# Mutating a minibinder against a Chlamydomonas cupin protein

The surface covered by the binder combined a patch of aromatic side chains, a rim of polar loops and a leucine-rich N-terminal segment. It belonged to a cupin type-2 domain-containing protein from Chlamydomonas.

Target sequence: MWRSALILLLAVPSTWASGPVKCIKKAIPPVIQPGFGWHITVPDSFHVEAYSMHHANGADGPEFAHLTILPGKGFAPHKHLDGWENIYILKGEVDYGYWGPNDPKPITVKLGPGAVTHTPQDHFHKVWNSSPEPISMIVTSNTFTRFMFFNDWPESFNATGHVPDAMPWETQCPPGQEPASGKEEL

Starting binder, a helical design of 90 residues: SKSFLEGLSDDEKREYKKEVSDIQFSKSLIGISDKEDIVKLYSQMRSKKMLDRLKELLDEDGDDYDKEQAEFVEAVLKAKGLKVKKSKKN

All structures and effects on binding described here were predicted by computer, not measured in a laboratory.

The binder's second helix lay across the aromatic patch, with its Phe25 against target Phe147, Phe149 and Trp169, and its Leu29 against target Phe46, Phe75 and Phe149. Each candidate was made by mutating the template, meaning the best binder so far, and was then compared with it.

## D22N + E68R

Binder Asp22, in the second helix, hydrogen-bonded to target Trp38 and Gln172 and touched Ile40. Binder Glu68, in the fifth helix, grazed target Met1 and Trp2. Changing them to asparagine and arginine was predicted to boost binding, and this candidate became the template.

Asn22 kept only the bond to Gln172, and Arg68 brushed Trp2. Elsewhere, binder Gln24 gained a hydrogen bond to target Asp165. Small adjustments along the helix may have helped, but neither mutation could be credited alone.

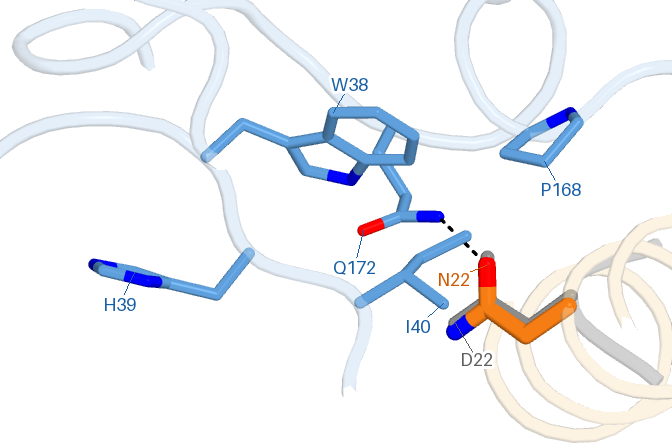
D22N, with the old side chain in gray, the new one in orange, and target residues including Trp38, Ile40 and Gln172 in blue. Dashes in these pictures mark polar contacts in a single prediction; the text follows the consensus of the predictions, so the two can differ.

## K13I + Q24W

Two second-helix residues became hydrophobic: Lys13, which rested against target Leu186, and Gln24, which hydrogen-bonded to target Asp165 and the backbone of Leu10. Predicted affinity was far lower.

No reliable binding arrangement emerged. Tryptophan probably could not reproduce the bridging bonds of glutamine's compact amide, although K13I may also have done harm.

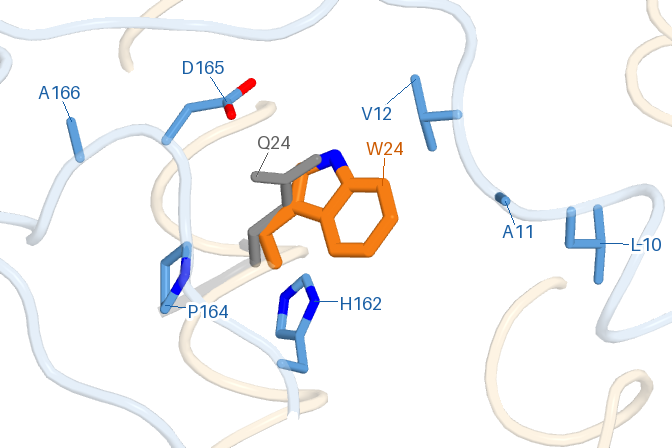
Q24W beside target Leu10, Pro164 and Asp165.

## K35L + D52N

Leucine replaced Lys35, a third-helix residue lying against target Trp2, and asparagine replaced Asp52, which had no lasting target contact from the fourth helix. The calculation strongly disfavored the pair.

The binder could not be placed with confidence, and the modest contacts of the old residues did not explain why.

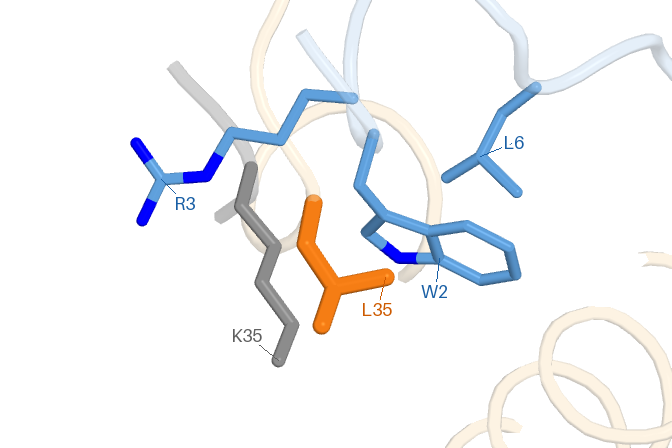
K35L near target Trp2, Arg3 and Leu6.

## Y16Q + D34E

In the second helix, binder Tyr16 hydrogen-bonded to the backbone of target Ala11 and leaned on Trp16. Binder Asp34, in a loop, had no regular partner on the target. Substituting glutamine and glutamate was predicted to diminish binding sharply.

The complex became uncertain. Glutamine lacks tyrosine's reach and flat ring, a plausible cause, though its effect was not separated from that of D34E.

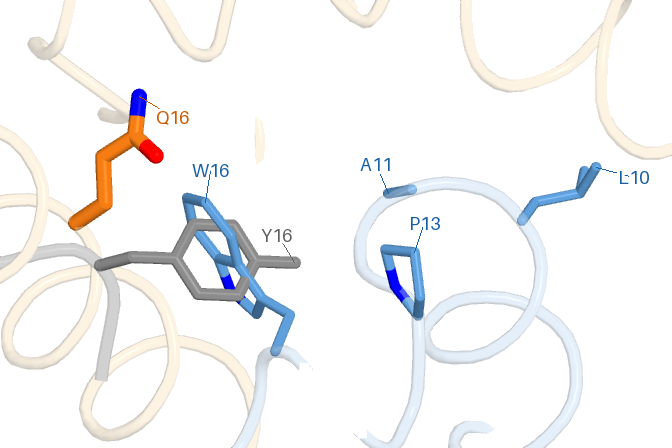
Y16Q among target Ala11, Pro13 and Trp16.

## S21K + L54Q

Binder Ser21 sat against target Ala166 and Thr171, hydrogen-bonding to the latter, while Leu54 in the fourth helix made no consistent target contact. With lysine and glutamine in their places, predicted affinity fell steeply.

The model found no convincing fit. A long, charged lysine may have crowded the serine's niche, or losing leucine may have weakened the binder's own fold.

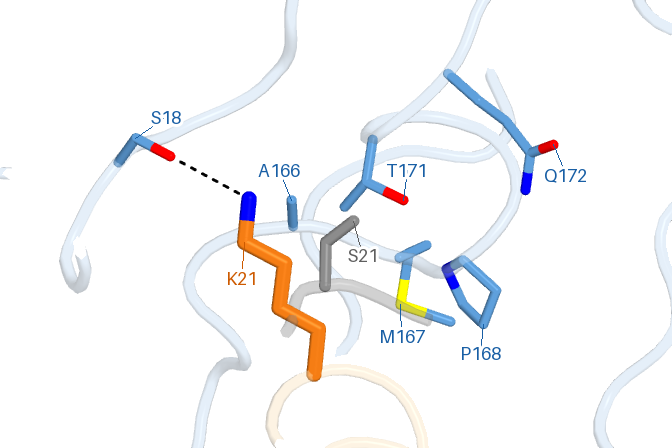
S21K facing target Ala166, Pro168 and Thr171.

## K35L + R68E

Leucine again replaced binder Lys35, which lay against target Trp2, while binder Arg68, which only skimmed that tryptophan, reverted to glutamate. Predicted affinity was about the same, and the template was kept.

The binder shifted, with Leu35 still on Trp2 and Glu68 against target Met1. Leucine was thus tolerated here, suggesting that the earlier K35L + D52N result arose from D52N or from the combination.

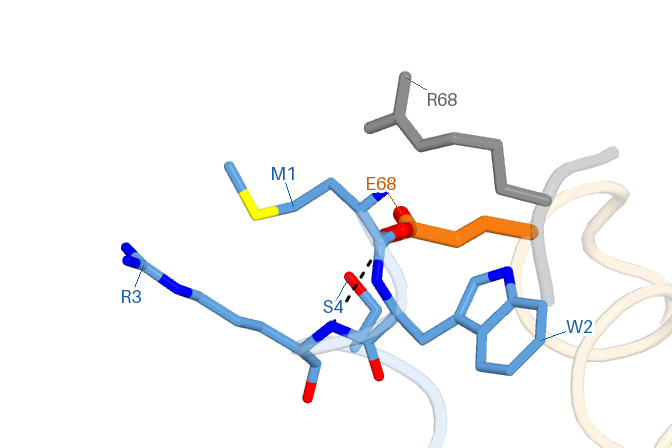
R68E near target Met1, Trp2 and Arg3, with the old binder laid onto the new pose.

## S21N + N22L

This candidate altered neighbors in the second helix: Ser21, hydrogen-bonded to target Thr171, and Asn22, hydrogen-bonded to target Gln172. It was disfavored by the calculation.

In a shifted complex, Asn21 bonded to the backbone of target Ala166 and touched Pro168, while Leu22 met target Ile40. These contacts apparently did not make up for the original polar ones or for binder Tyr16's lost bond to target Ala11.

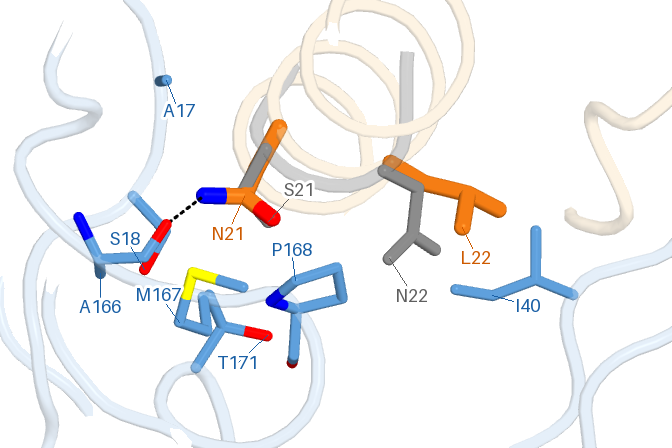
S21N + N22L with target Ile40, Ala166, Pro168 and Thr171.

## K18F + Q69D

Phenylalanine replaced second-helix Lys18, which rested on target Gln172, and aspartate replaced fifth-helix Gln69, which scarcely reached target Leu8. Together they were predicted to diminish binding.

Phe18 added contact with target Pro168, and Asp69 hydrogen-bonded to the backbone of target Ala5. However, binder Ser21 lost its hold on target Ala166 and Thr171. That indirect loss may have outweighed the local gains.

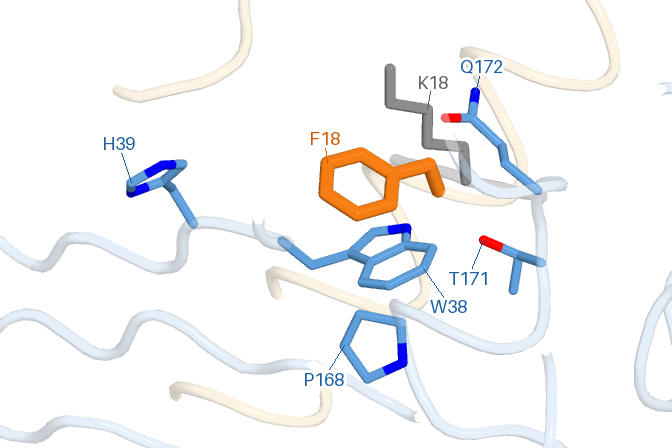
K18F beside target Pro168, Thr171 and Gln172.

## R14A + Q69W

Second-helix Arg14, which touched target Pro179, was trimmed to alanine, and binder Gln69, at the edge of target Leu8, was enlarged to tryptophan. Predicted affinity was much lower.

Ala14 had no stable contact, and Trp69 merely grazed target Leu9. The binder moved, losing its Tyr16 bond to target Ala11 and its Val20 contact with target Val12. The added bulk seemingly offered little in return.

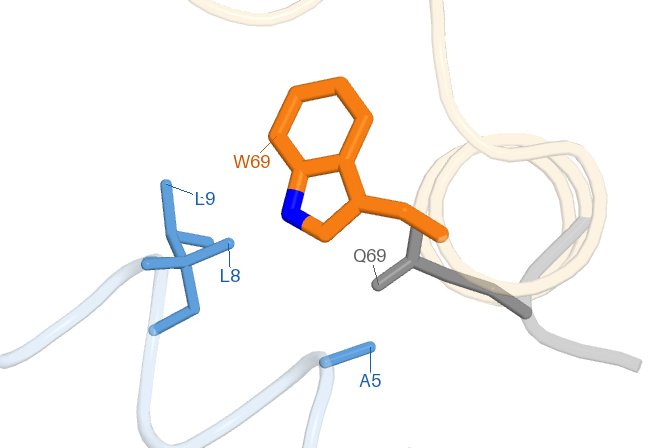
Q69W near target Ala5, Leu8 and Leu9.

## L8E + K35A

Binder Leu8, a loop residue without a persistent target contact, became glutamate, and binder Lys35, against target Trp2, became alanine. The calculation showed no clear preference, so the template stayed.

Glu8 remained unengaged, and Ala35 met target Arg3 as the binder repositioned. Lysine therefore seemed dispensable at position 35.

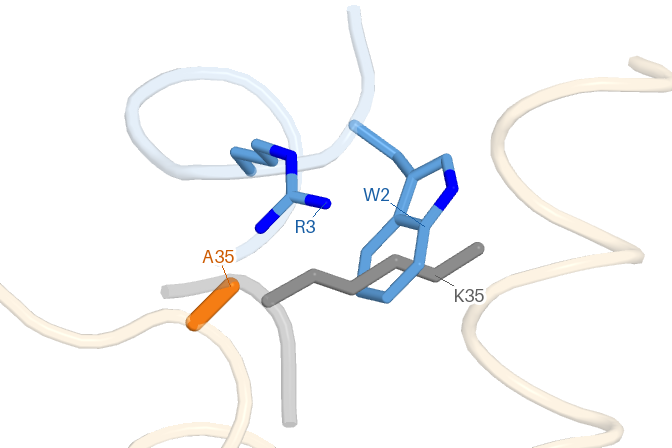
K35A beside target Trp2 and Arg3.

## S28G + R68E

Glycine replaced Ser28, which pressed on target Phe149 from the second helix, and glutamate replaced binder Arg68, in faint contact with target Trp2. Predicted affinity was higher, and both mutations entered the template.

Gly28 only brushed target Ala76 and Phe149, Glu68 rested on target Met1, and binder Gln24 gained contact with target Pro164. Glycine usually costs helix stability, but removing a side chain may have let this helix settle better. R68E had brought no gain alongside K35L, which pointed toward S28G without isolating it.

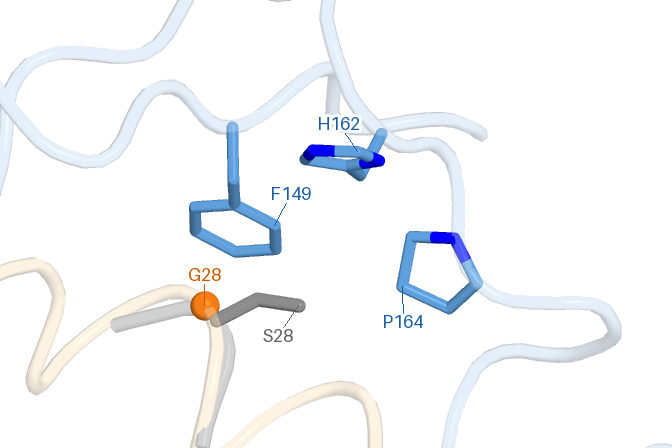
S28G with target Phe149, His162 and Pro164.

## F25V + I38F

Binder Phe25 nestled among target Ile40, Phe147, Phe149, Met167, Pro168 and Trp169, whereas third-helix Ile38 lacked a steady partner. Shrinking the first to valine and enlarging the second to phenylalanine was predicted to diminish binding greatly.

No dependable complex was obtained. Valine probably left the hydrophobic pocket underfilled, although the extra bulk at position 38 could have contributed.

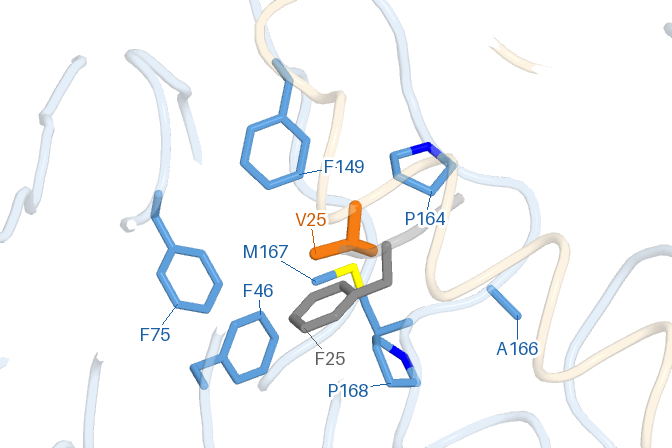
F25V among target Phe46, Phe149, Met167 and Pro168.

## Y42E + D61E

Glutamate replaced both third-helix Tyr42, which lay on target Leu6, and binder Asp61, a loop residue with no sustained target contact. The calculation favored this candidate, making it the template.

Glu42 lay against target Leu10, while Glu61 stayed unengaged. Binder Ile38 and Leu41 now met target Leu10 and Val42, respectively, and binder Tyr16 bonded to the backbone of target Leu8. A carboxylate is no natural partner for leucine, so any benefit from Y42E may have come from removing the ring and letting the helix repack.

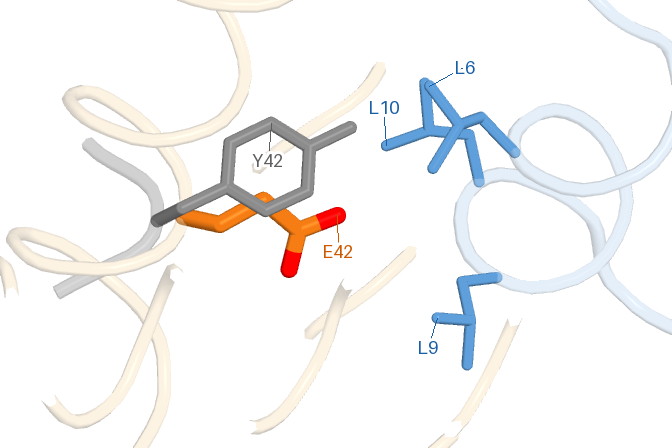
Y42E beside target Leu6, Leu9 and Leu10.

## E6D + N22D

First-helix Glu6 hydrogen-bonded to target Trp16, and binder Asn22 touched target Ile40 and bonded to Gln172. Turning both into aspartate left predicted affinity essentially unchanged, and neither mutation was kept.

The shorter Asp6 hardly reached Trp16, but Asp22 preserved the asparagine's contacts. Position 22 thus appeared to accept either an amide or a carboxylate in this template.

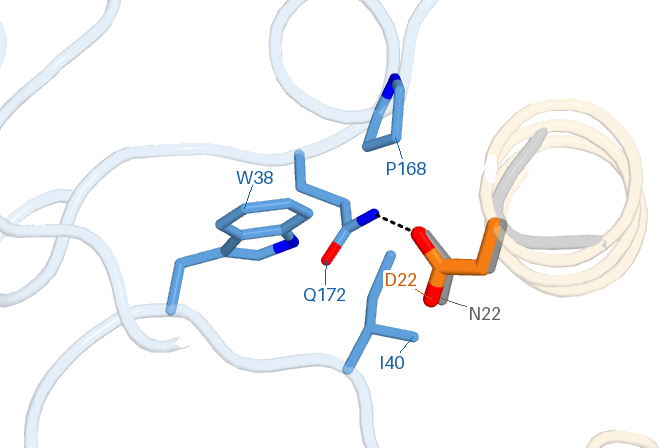
N22D near target Trp38, Ile40 and Gln172.

## S33T + K35V

Binder Ser33, in a loop just within reach of target Asn151, became threonine, and binder Lys35, by now against target Leu6, became valine. This pair was heavily disfavored by the calculation.

The binder's placement was unresolved. Since leucine and alanine had been tolerated at position 35, lost charge was an unlikely cause. Both new side chains branch close to the backbone, which may have strained the loop and adjoining helix.

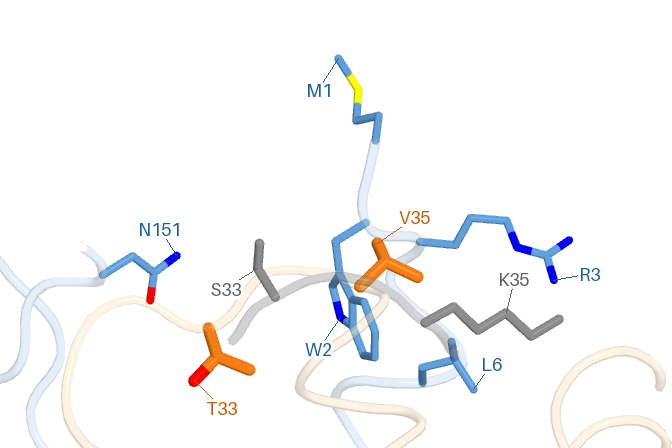
S33T + K35V with target Trp2, Leu6 and Asn151, the candidate laid onto the earlier design's pose.

## K40I + R46Q

Third-helix Lys40 formed a salt bridge with target Asp44, and binder Arg46 reached from a loop to hydrogen-bond with the backbone of target Leu9. With isoleucine and glutamine there, predicted affinity was far lower.

No trustworthy arrangement remained. Isoleucine cannot form a salt bridge and glutamine is shorter than arginine, so either mutation could have released a useful anchor.

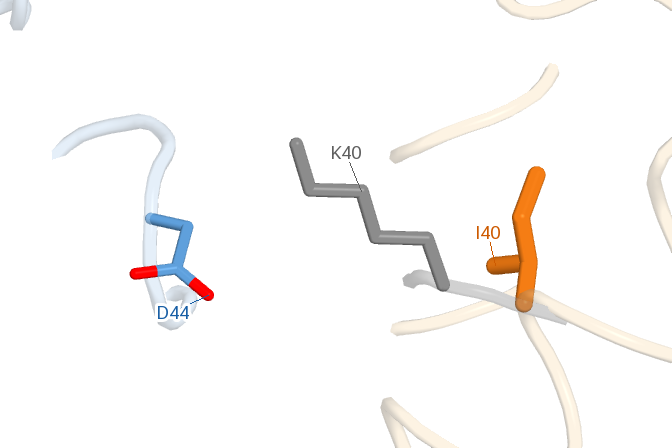
K40I opposite target Asp44.

## The resulting binder

The best design was the Y42E + D61E candidate, which carried D22N + S28G + Y42E + D61E relative to the start, position 68 having returned to glutamate. Its predicted affinity was far higher than the starting binder's, and its interface was modelled with confidence.

Final sequence: SKSFLEGLSDDEKREYKKEVSNIQFSKGLIGISDKEDIVKLESQMRSKKMLDRLKELLDEEGDDYDKEQAEFVEAVLKAKGLKVKKSKKN

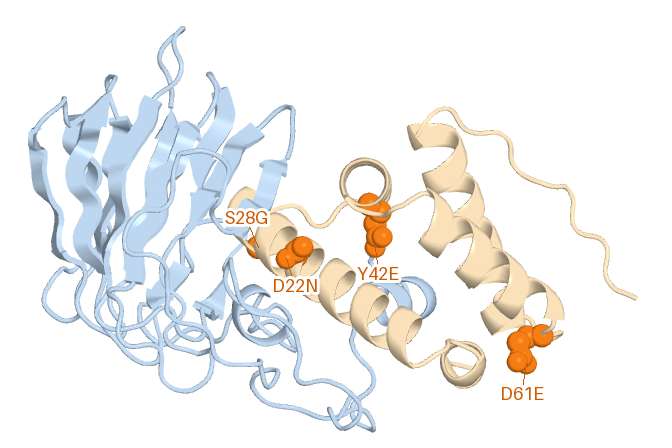
The whole final complex, with the target in pale blue, the binder in pale orange and the side chains that differ from the start as orange spheres.

## What the predictions favored

The second helix carried the core of the interface. The favored designs kept a large aromatic at binder position 25, in the pocket lined by target Phe147, Phe149 and Trp169, with hydrophobic binder Leu29 and Ile30, neither of them varied, on target Phe46.

Around this core, the predictions favored well-fitted polar groups on the binder: tyrosine at 16 for the target's N-terminal backbone, a small serine at 21 for target Thr171, asparagine or aspartate at 22 for target Gln172, and glutamine at 24 for target Asp165. They also favored retaining binder Lys40 opposite target Asp44 and binder Arg46 by target Leu9. Smaller residues at binder positions 28 and 42 accompanied gains, while position 35 could accept leucine or alanine.

Because mutations came in pairs, these individual preferences remained inferences. On that footing, the predictions argued against shrinking the aromatic anchor, adding bulk at binder positions 18, 21 or 24, placing beta-branched residues at 33 and 35 together, and trading established hydrogen bonds or salt bridges for hydrophobic side chains.